Side-chain swaps in a nanobody modelled against a rust fungus gag domain protein

The target is a retrotransposon gag domain-containing protein from Austropuccinia psidii MF-1, possibly a single domain of it.

Target sequence: MGQALLKEVPKPKEWPDFSGEGEYDHMEFIRGIEIIKDDFELPERLVTARFNTFFSRLAHRWYIKLRQAHGHQSWTWWKKQIINKWENDA

Starting nanobody, numbered sequentially along the chain: QVQLQESGGGTVQPGGSLKLSCSAAPEIASSIKTVGWFRQAPGQEREFVAGILPRLGTTYYADSVKGRFTISRDNAMNAVYLQMNSVKAEDTAVYYCAAVPKYGVYSRASEYDYWGQGTQVTVSS

Computed backbone of the complex, before any changes:
Amino acid sequence: MGQALLKEVPKPKEWPDFSGEGEYDHMEFIRGIEIIKDDFELPERLVTARFNTFFSRLAHRWYIKLRQAHGHQSWTWWKKQIINKWENDA
Amino acid sequence: QVQLQESGGGTVQPGGSLKLSCSAAPEIASSIKTVGWFRQAPGQEREFVAGILPRLGTTYYADSVKGRFTISRDNAMNAVYLQMNSVKAEDTAVYYCAAVPKYGVYSRASEYDYWGQGTQVTVSS
Repeated sequence: MGQALLKEVPKPKEWPDFSGEGEYDHMEFIRGIEIIKDDFELPERLVTARFNTFFSRLAHRWYIKLRQAHGHQSWTWWKKQIINKWENDA
Repeated sequence: QVQLQESGGGTVQPGGSLKLSCSAAPEIASSIKTVGWFRQAPGQEREFVAGILPRLGTTYYADSVKGRFTISRDNAMNAVYLQMNSVKAEDTAVYYCAAVPKYGVYSRASEYDYWGQGTQVTVSS
């Protein structure tokens, strides 16, 4: 039954957001994105296309800089970047 | 105005069982995407217990309750349940139902928008 149910992409406001400031847990954010990707059977391109809606404040400025420097990258690449950036700051 | 309401709390002996219920007010029921159970013992911060996506049925558990507690749903009744089995003294706490109109959020209390008033669970011999 899962193969027929989950074609609808969650609306932007239904995704988690991440600011990199205040109380945050970047691993919980990553897990949340992966759960949505798996449960809705989303291709990676739809996940990465949502990044502007996921990131705010400090994290958004960080995302823009990396996007400019490295261009399009996979979700796996972005997970590594998020972990590296926030694990040392946590 | 009550948006989420817990029920089923009480006193139970170690090793016993208890079932908690959480229902959402009609005004918010259709918007809720994630439901979680949290608990708070005296002198401690609220901690995550279990979560569920009612639409999809996906469930999550804190390591401390995995294998003993089961979260489930009844979408016809707009209700979520927490079956607590093999309870221990350390399970004594006020249990809170929480909900949010977002996916991908389950273990951080600050991510949840709606909260119930709490129901006391006391494990005593």

All structures and effects described here are computed predictions, and none has been measured in an experiment.

The first step, R55H in the binder's CDR2, leaves predicted affinity about the same. Arg55 only grazes the target's Leu5 and Glu8, and histidine makes no lasting contact, so there seems to be little to lose. The starting design remains the parent sequence, the best so far, on which each step is built.

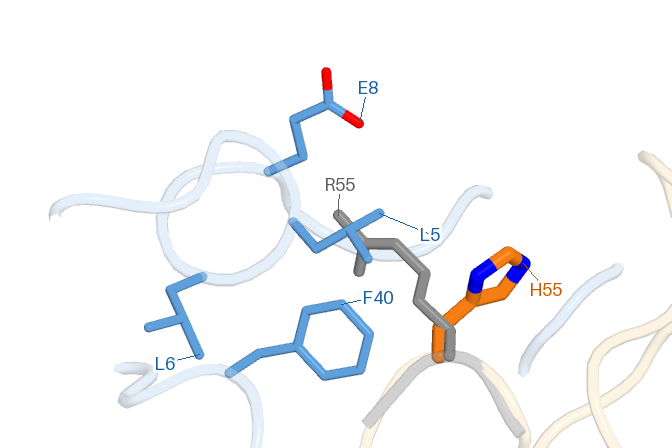
R55H beside the target's Leu5, Leu6, Glu8 and Phe40, with the old side chain in gray, the new one in orange and target residues in blue. In every panel, a dashed line is a polar contact in that particular model; the discussion ignores those that don't recur across predictions.

The swaps L53G/G104I/Y106F are expected to reduce affinity and are dropped. In the parent, Leu53 of CDR2 brushes the target's Ile35 and Asp39, while in CDR3 Gly104 lies near the target's Pro16, Glu28, Gly32 and Ile36, and Tyr106 rests on its Arg31. The variant has no reliable pose. A branched isoleucine may crowd the space around position 104, but the three effects cannot be separated.

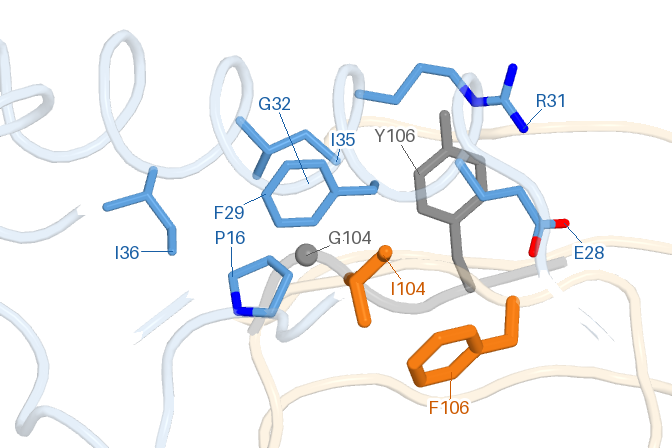
G104I/Y106F with target residues including Pro16, Glu28, Arg31 and Ile36.

With Y60M/Y103K, predicted affinity decreases, and the parent is kept. Tyr60 of CDR2 lies against the target's Ile35. Tyr103 of CDR3 packs among the target's Pro10, Glu14, Ile36 and Phe40, and forms a main-chain hydrogen bond with Glu14. The variant cannot be placed with confidence, plausibly because a flexible, charged lysine is a poor substitute for a ring in this largely nonpolar site.

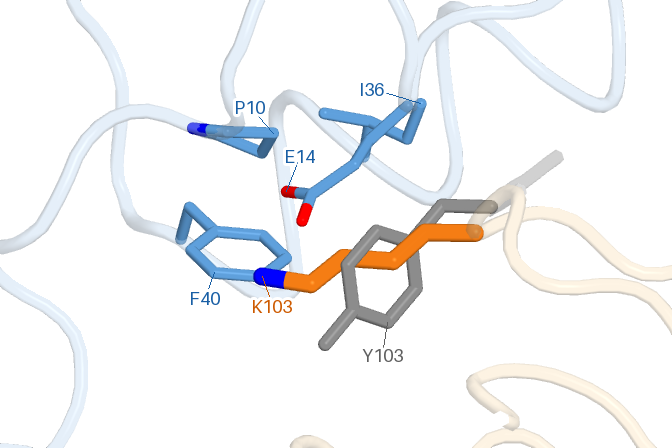
Y103K, laid onto the earlier design's pose, with the target's Pro10, Glu14, Ile36 and Phe40.

G104Y/Y106F/S110A, all in CDR3, scores below the parent and is set aside. Ser110 has no steady contact to give up, so the bulk added at 104 or the hydroxyl removed from Tyr106, beside the target's Arg31, is the likelier cause. No dependable pose emerges to distinguish them.

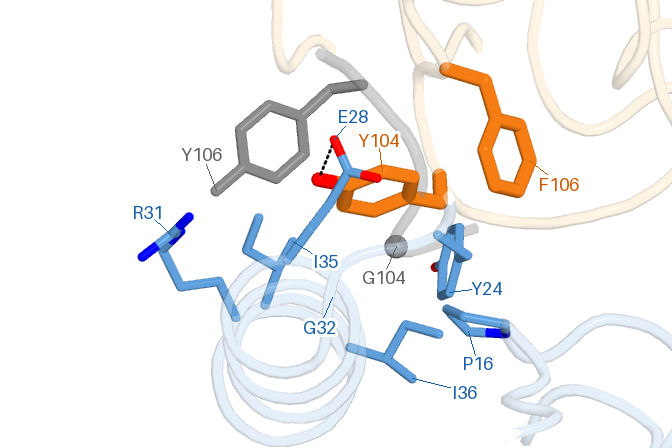
G104Y/Y106F with target residues including Pro16, Tyr24, Glu28 and Arg31.

L53E is predicted to be tolerated, with no real gain, and the parent stands. Glutamate gives up leucine's faint contacts with the target's Ile35 and Asp39. Elsewhere, the binder's Arg55 settles on the target's Phe40 and its Ser107 gains a backbone hydrogen bond to the target's Glu28. Position 53 appears to be peripheral.

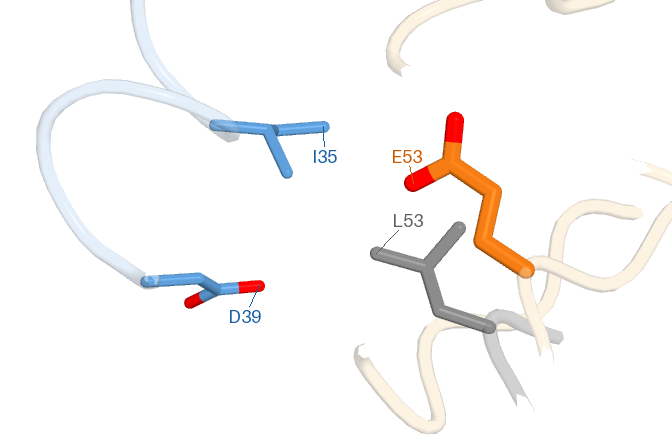
L53E near the target's Ile35 and Asp39.

T58S in CDR2 makes no appreciable difference to the modelled interaction and is not retained. Thr58 forms a hydrogen bond with the target's Asp39, whereas serine, although it also carries a hydroxyl, only skims that residue. The bond probably contributes little.

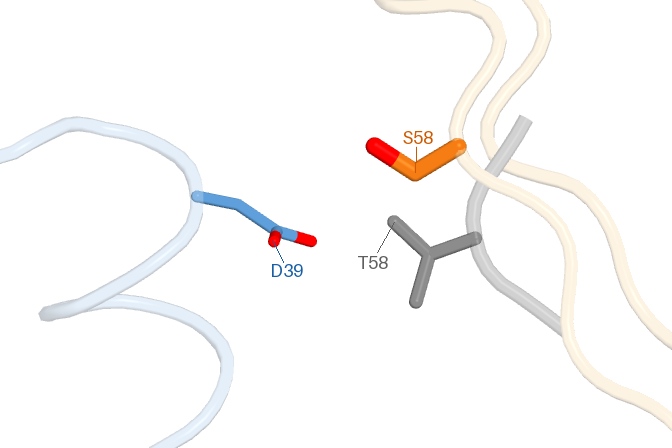
T58S beside the target's Asp39.

The pair G104L/Y106G is expected to enhance affinity and becomes the parent sequence. Leu104 makes only light contact with the target's Pro16, and Gly106 with its Glu28. The target's Arg31, formerly against Tyr106, now meets the binder's Val105, while the binder's Arg108 stops packing on the target's Glu28. The benefit may come from a resettling of CDR3, since neither new residue makes much contact itself. A larger side chain at 104 can evidently be accommodated in this setting.

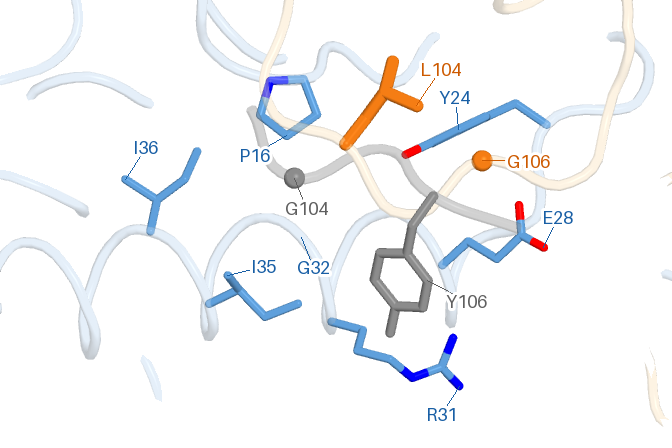
G104L/Y106G with target residues including Pro16, Tyr24, Glu28 and Arg31.

The modelled interaction gets stronger with T58Y/L104G/E111L, and all three swaps are carried forward. Thr58, which in this parent only brushes the target's Ile35 and Asp39, becomes a tyrosine that packs against Ile35. Position 104 returns to glycine, near the target's Pro16 and Gly32. In CDR3, Glu111 had no steady contact, and its replacement, leucine, lightly touches the target's Glu28. Covering a hydrophobic side chain with a ring and removing a negative charge near an acidic surface could both help, but neither is isolated.

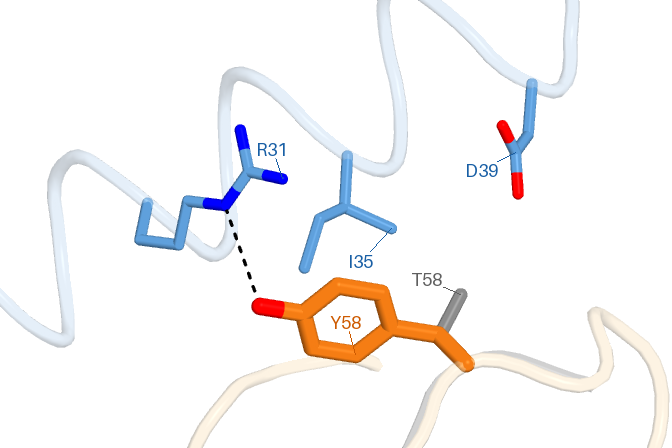
T58Y with the target's Arg31, Ile35 and Asp39.

R55S/V105I/S107P is predicted to be damaging and is discarded. In this parent, Arg55 forms a salt bridge with the target's Glu8 and lies on its Phe40, and serine does neither. Ile105 only grazes the target's Glu28 and Arg31, where valine packed on Arg31. Pro107 touches Glu28 but loses both of serine's hydrogen bonds to it, as expected of a residue with neither a hydroxyl nor a backbone NH. A new contact between the binder's Arg108 and the target's Asp25 apparently does not compensate.

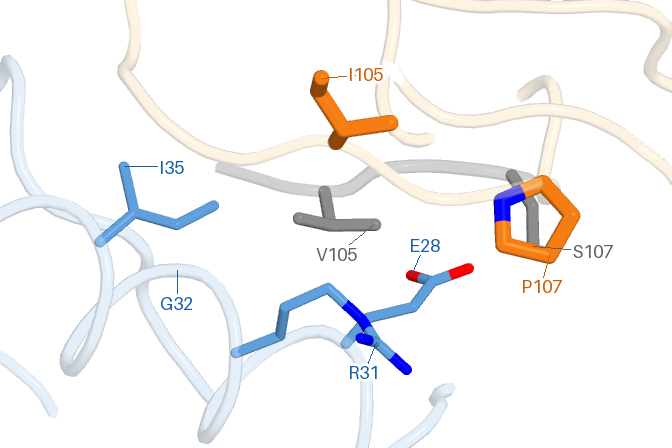
V105I/S107P with the target's Glu28, Arg31, Gly32 and Ile35.

Predicted affinity also decreases with V105A/S110E, leaving the parent in place. The shorter Ala105 loses the packing on the target's Arg31 and just reaches its Glu28. Ser110, which in this parent forms a hydrogen bond with the target's Glu23, becomes a glutamate that puts two negative charges close together. Lost packing and repulsion may each play a part.

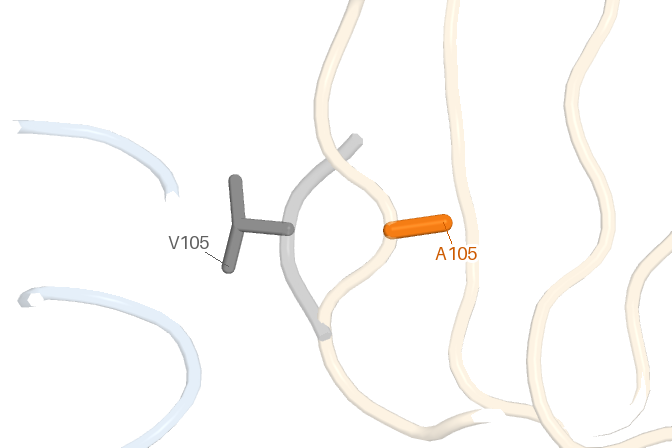
V105A, with the old binder laid onto the new pose and no target residue close enough to be drawn.

Y103D/R108D/S110V scores far below the parent and is rejected. The swaps remove the ring of Tyr103, the contacts of Arg108 with the target's Glu23 and Tyr24, and the hydrogen bond from Ser110 to that same Glu23. No credible pose remains. Two new aspartates facing an already acidic surface are a likely further burden.

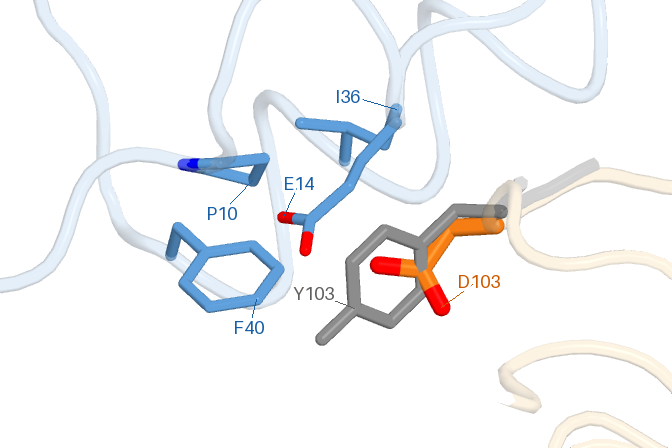
Y103D, laid onto the earlier design's pose, with the target's Pro10, Glu14, Ile36 and Phe40.

L56P/Y103T/S107G is expected to reduce affinity sharply, so the parent is unchanged. Leu56 of CDR2 normally rests on the target's Asp39 and Phe40, next to the site occupied by Tyr103, and Ser107 holds the target's Glu28. The model finds no convincing placement for the variant. Threonine is probably too small to stand in for the ring, while proline and glycine may also alter the shapes of their loops.

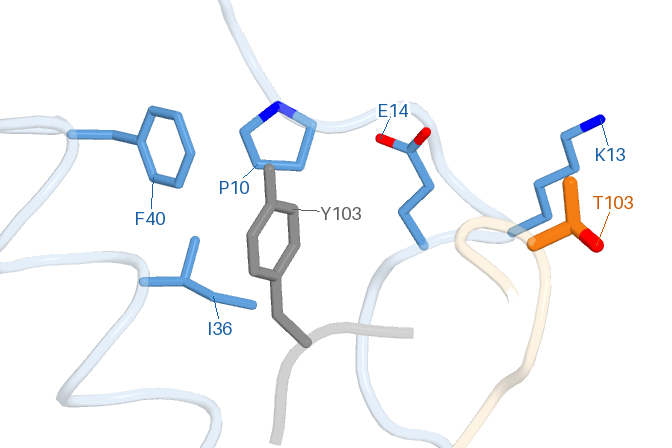
Y103T, laid onto the earlier design's pose, with the target's Pro10, Lys13, Glu14, Ile36 and Phe40.

R55L scores about level with the parent and is not adopted. Leucine loses both the salt bridge to the target's Glu8 and the packing on its Phe40, while the binder's Arg108 gains a hydrogen bond to the backbone of the target's Glu23. Together with R55H, this suggests that Arg55 is dispensable, and that the cost of R55S/V105I/S107P lay mainly in CDR3.

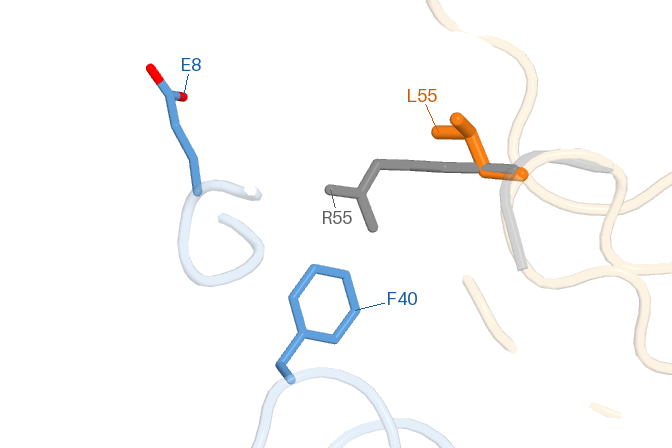
R55L near the target's Glu8 and Phe40.

The modelled interaction gets much weaker with K33I/Y58D/K102G, which goes no further. In the parent, Lys33 of CDR1 forms a salt bridge with the target's Glu14. Lys102 of CDR3 packs on that glutamate, pairs with the target's Asp17 and bonds to the backbone of its Lys13. The variant, whose pose is unresolved, removes both positive charges and replaces the ring on the target's Ile35 with an acid. It presumably no longer complements the target's charge.

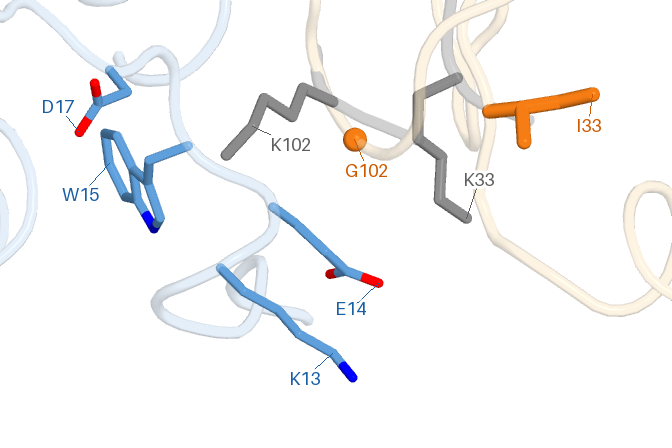
K102G/K33I with the target's Lys13, Glu14, Trp15 and Asp17.

Y58D/Y103N is predicted to be severely damaging and is also dropped. Both tyrosines cover nonpolar target surface, Tyr58 at Ile35 and Tyr103 at Pro10, Ile36 and Phe40. Short polar side chains would cover these poorly, which may explain why no trustworthy pose is found.

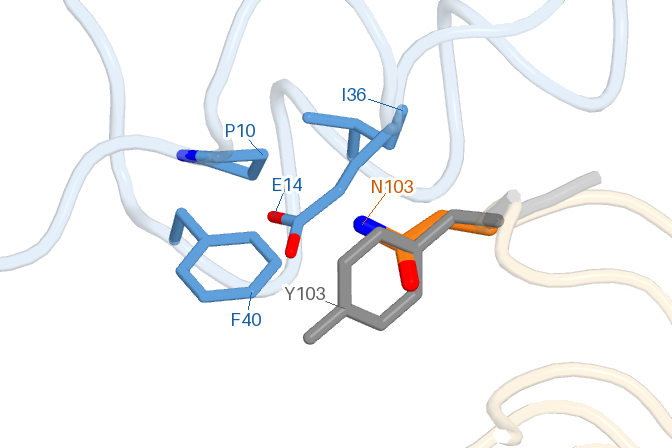
Y103N, laid onto the earlier design's pose, with the target's Pro10, Glu14, Ile36 and Phe40.

For Y58S/Y103I, predicted affinity decreases steeply, and the parent is retained. The same two rings are lost, this time without adding a charge, and the pose is again uncertain. Isoleucine is hydrophobic but lacks the reach and flat face of tyrosine, so shape may matter at 103, although Ser58 could share the blame.

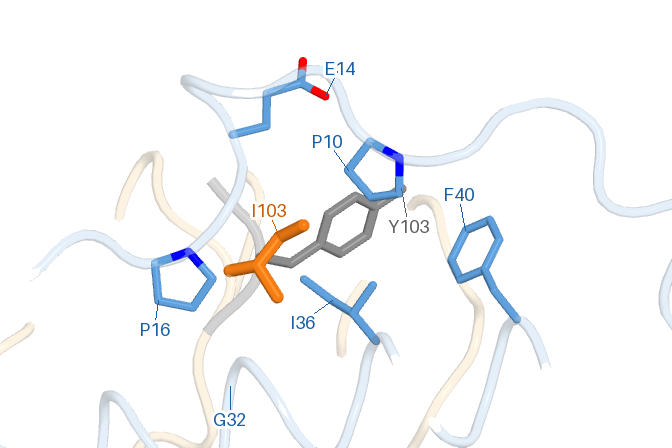
Y103I with target residues including Pro10, Glu14, Ile36 and Phe40.

L56F/Y103W/S110N is expected to reduce affinity and is not kept. Phe56 still packs on the target's Asp39 and Phe40, and Trp103 preserves all of tyrosine's contacts, including the main-chain bond to the target's Glu14. Asn110 touches the target's Glu23 but lacks serine's hydrogen bond. That is the only evident loss, and the contacts may not fully explain the result. The surviving pose suggests that an aromatic ring suits position 103.

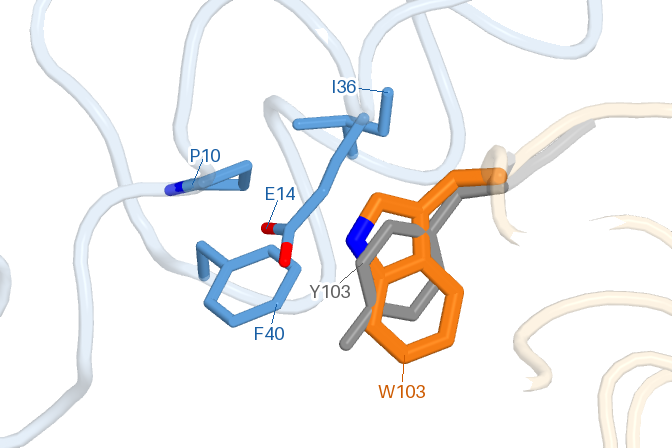
Y103W with the target's Pro10, Glu14, Ile36 and Phe40.

Y103Q/L111G scores far below the parent, which stays as it is, and yields no reliable pose. Leu111 makes only a slight contact with the target's Glu28, whereas Tyr103 packs against four target residues. The exchange of that ring for a flexible amide is therefore the more probable cause.

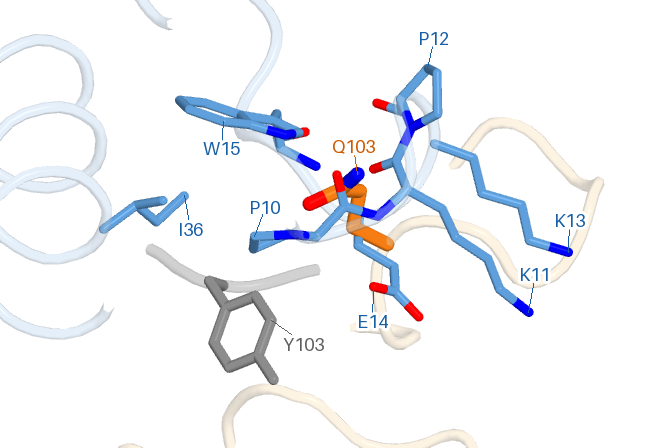
Y103Q, laid onto the earlier design's pose, with target residues including Pro10, Lys13, Glu14 and Ile36.

G106Y is expected to enhance affinity greatly and is carried forward. Gly106 scarcely touches the target's Glu28, but the restored tyrosine packs on the target's Tyr24, a different partner from the Arg31 it met in the starting design. As this swap is made alone, the gain belongs to it, and probably reflects the contact between the two rings. The earlier benefit of G104L/Y106G suggests that the value of this tyrosine depends on the residues around it.

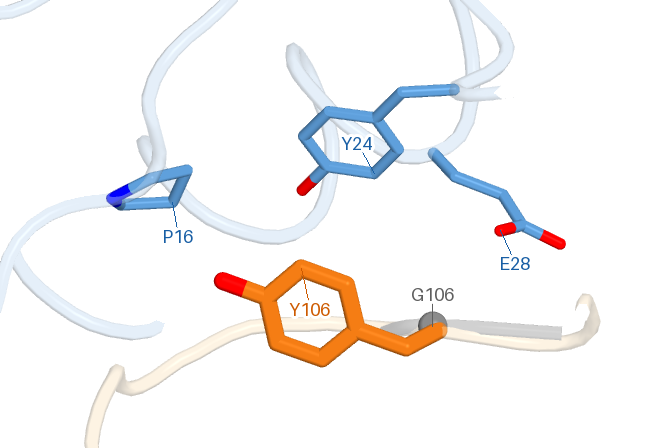
G106Y with the target's Pro16, Tyr24 and Glu28.

This variant is the best design overall, with a confidently modelled interface and a predicted affinity far above that of the starting nanobody. Because positions 104 and 106 have returned to their original residues, it differs from the start only by T58Y/E111L.

Final sequence: QVQLQESGGGTVQPGGSLKLSCSAAPEIASSIKTVGWFRQAPGQEREFVAGILPRLGYTYYADSVKGRFTISRDNAMNAVYLQMNSVKAEDTAVYYCAAVPKYGVYSRASLYDYWGQGTQVTVSS

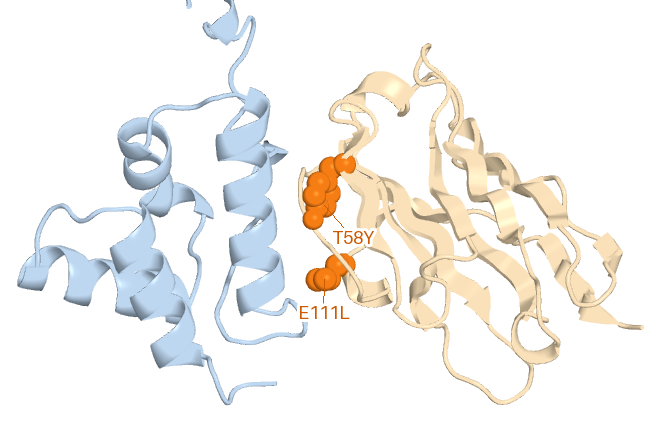
The whole final complex, with the target in pale blue, the binder in pale orange and the side chains that differ from the start as orange spheres.

The predictions favor a binder that covers this target's nonpolar patches with aromatic rings and meets its acidic residues with positive charges or hydrogen-bond donors. The binder's Tyr103 appears central, lying among the target's Pro10, Glu14, Ile36 and Phe40, with Leu56 alongside on Asp39 and Phe40. Every variant lacking it scores lower, and only the one with tryptophan keeps a pose, although position 103 is never changed alone. The binder's Tyr58 covers the target's Ile35 and forms a hydrogen bond with its Arg31. Tyr106, the best-supported single gain, joins Leu111 on the target's Tyr24, while Val105 packs on the target's Glu28 and Arg31.

Around these contacts, the models favor the binder's Lys33 and Lys102 near the target's Glu14, Ser107 bonded to its Glu28, and Arg108 and Ser110 at its Glu23. Binder positions 53 and 55 tolerate the single swaps tried. The choices to avoid, as inferred mostly from combined swaps, are a non-aromatic residue at 103, acids at 58, 108 or 110, proline at 107, removal of the two lysines and, once Tyr58 and Leu111 are present, glycine in place of the ring at 106.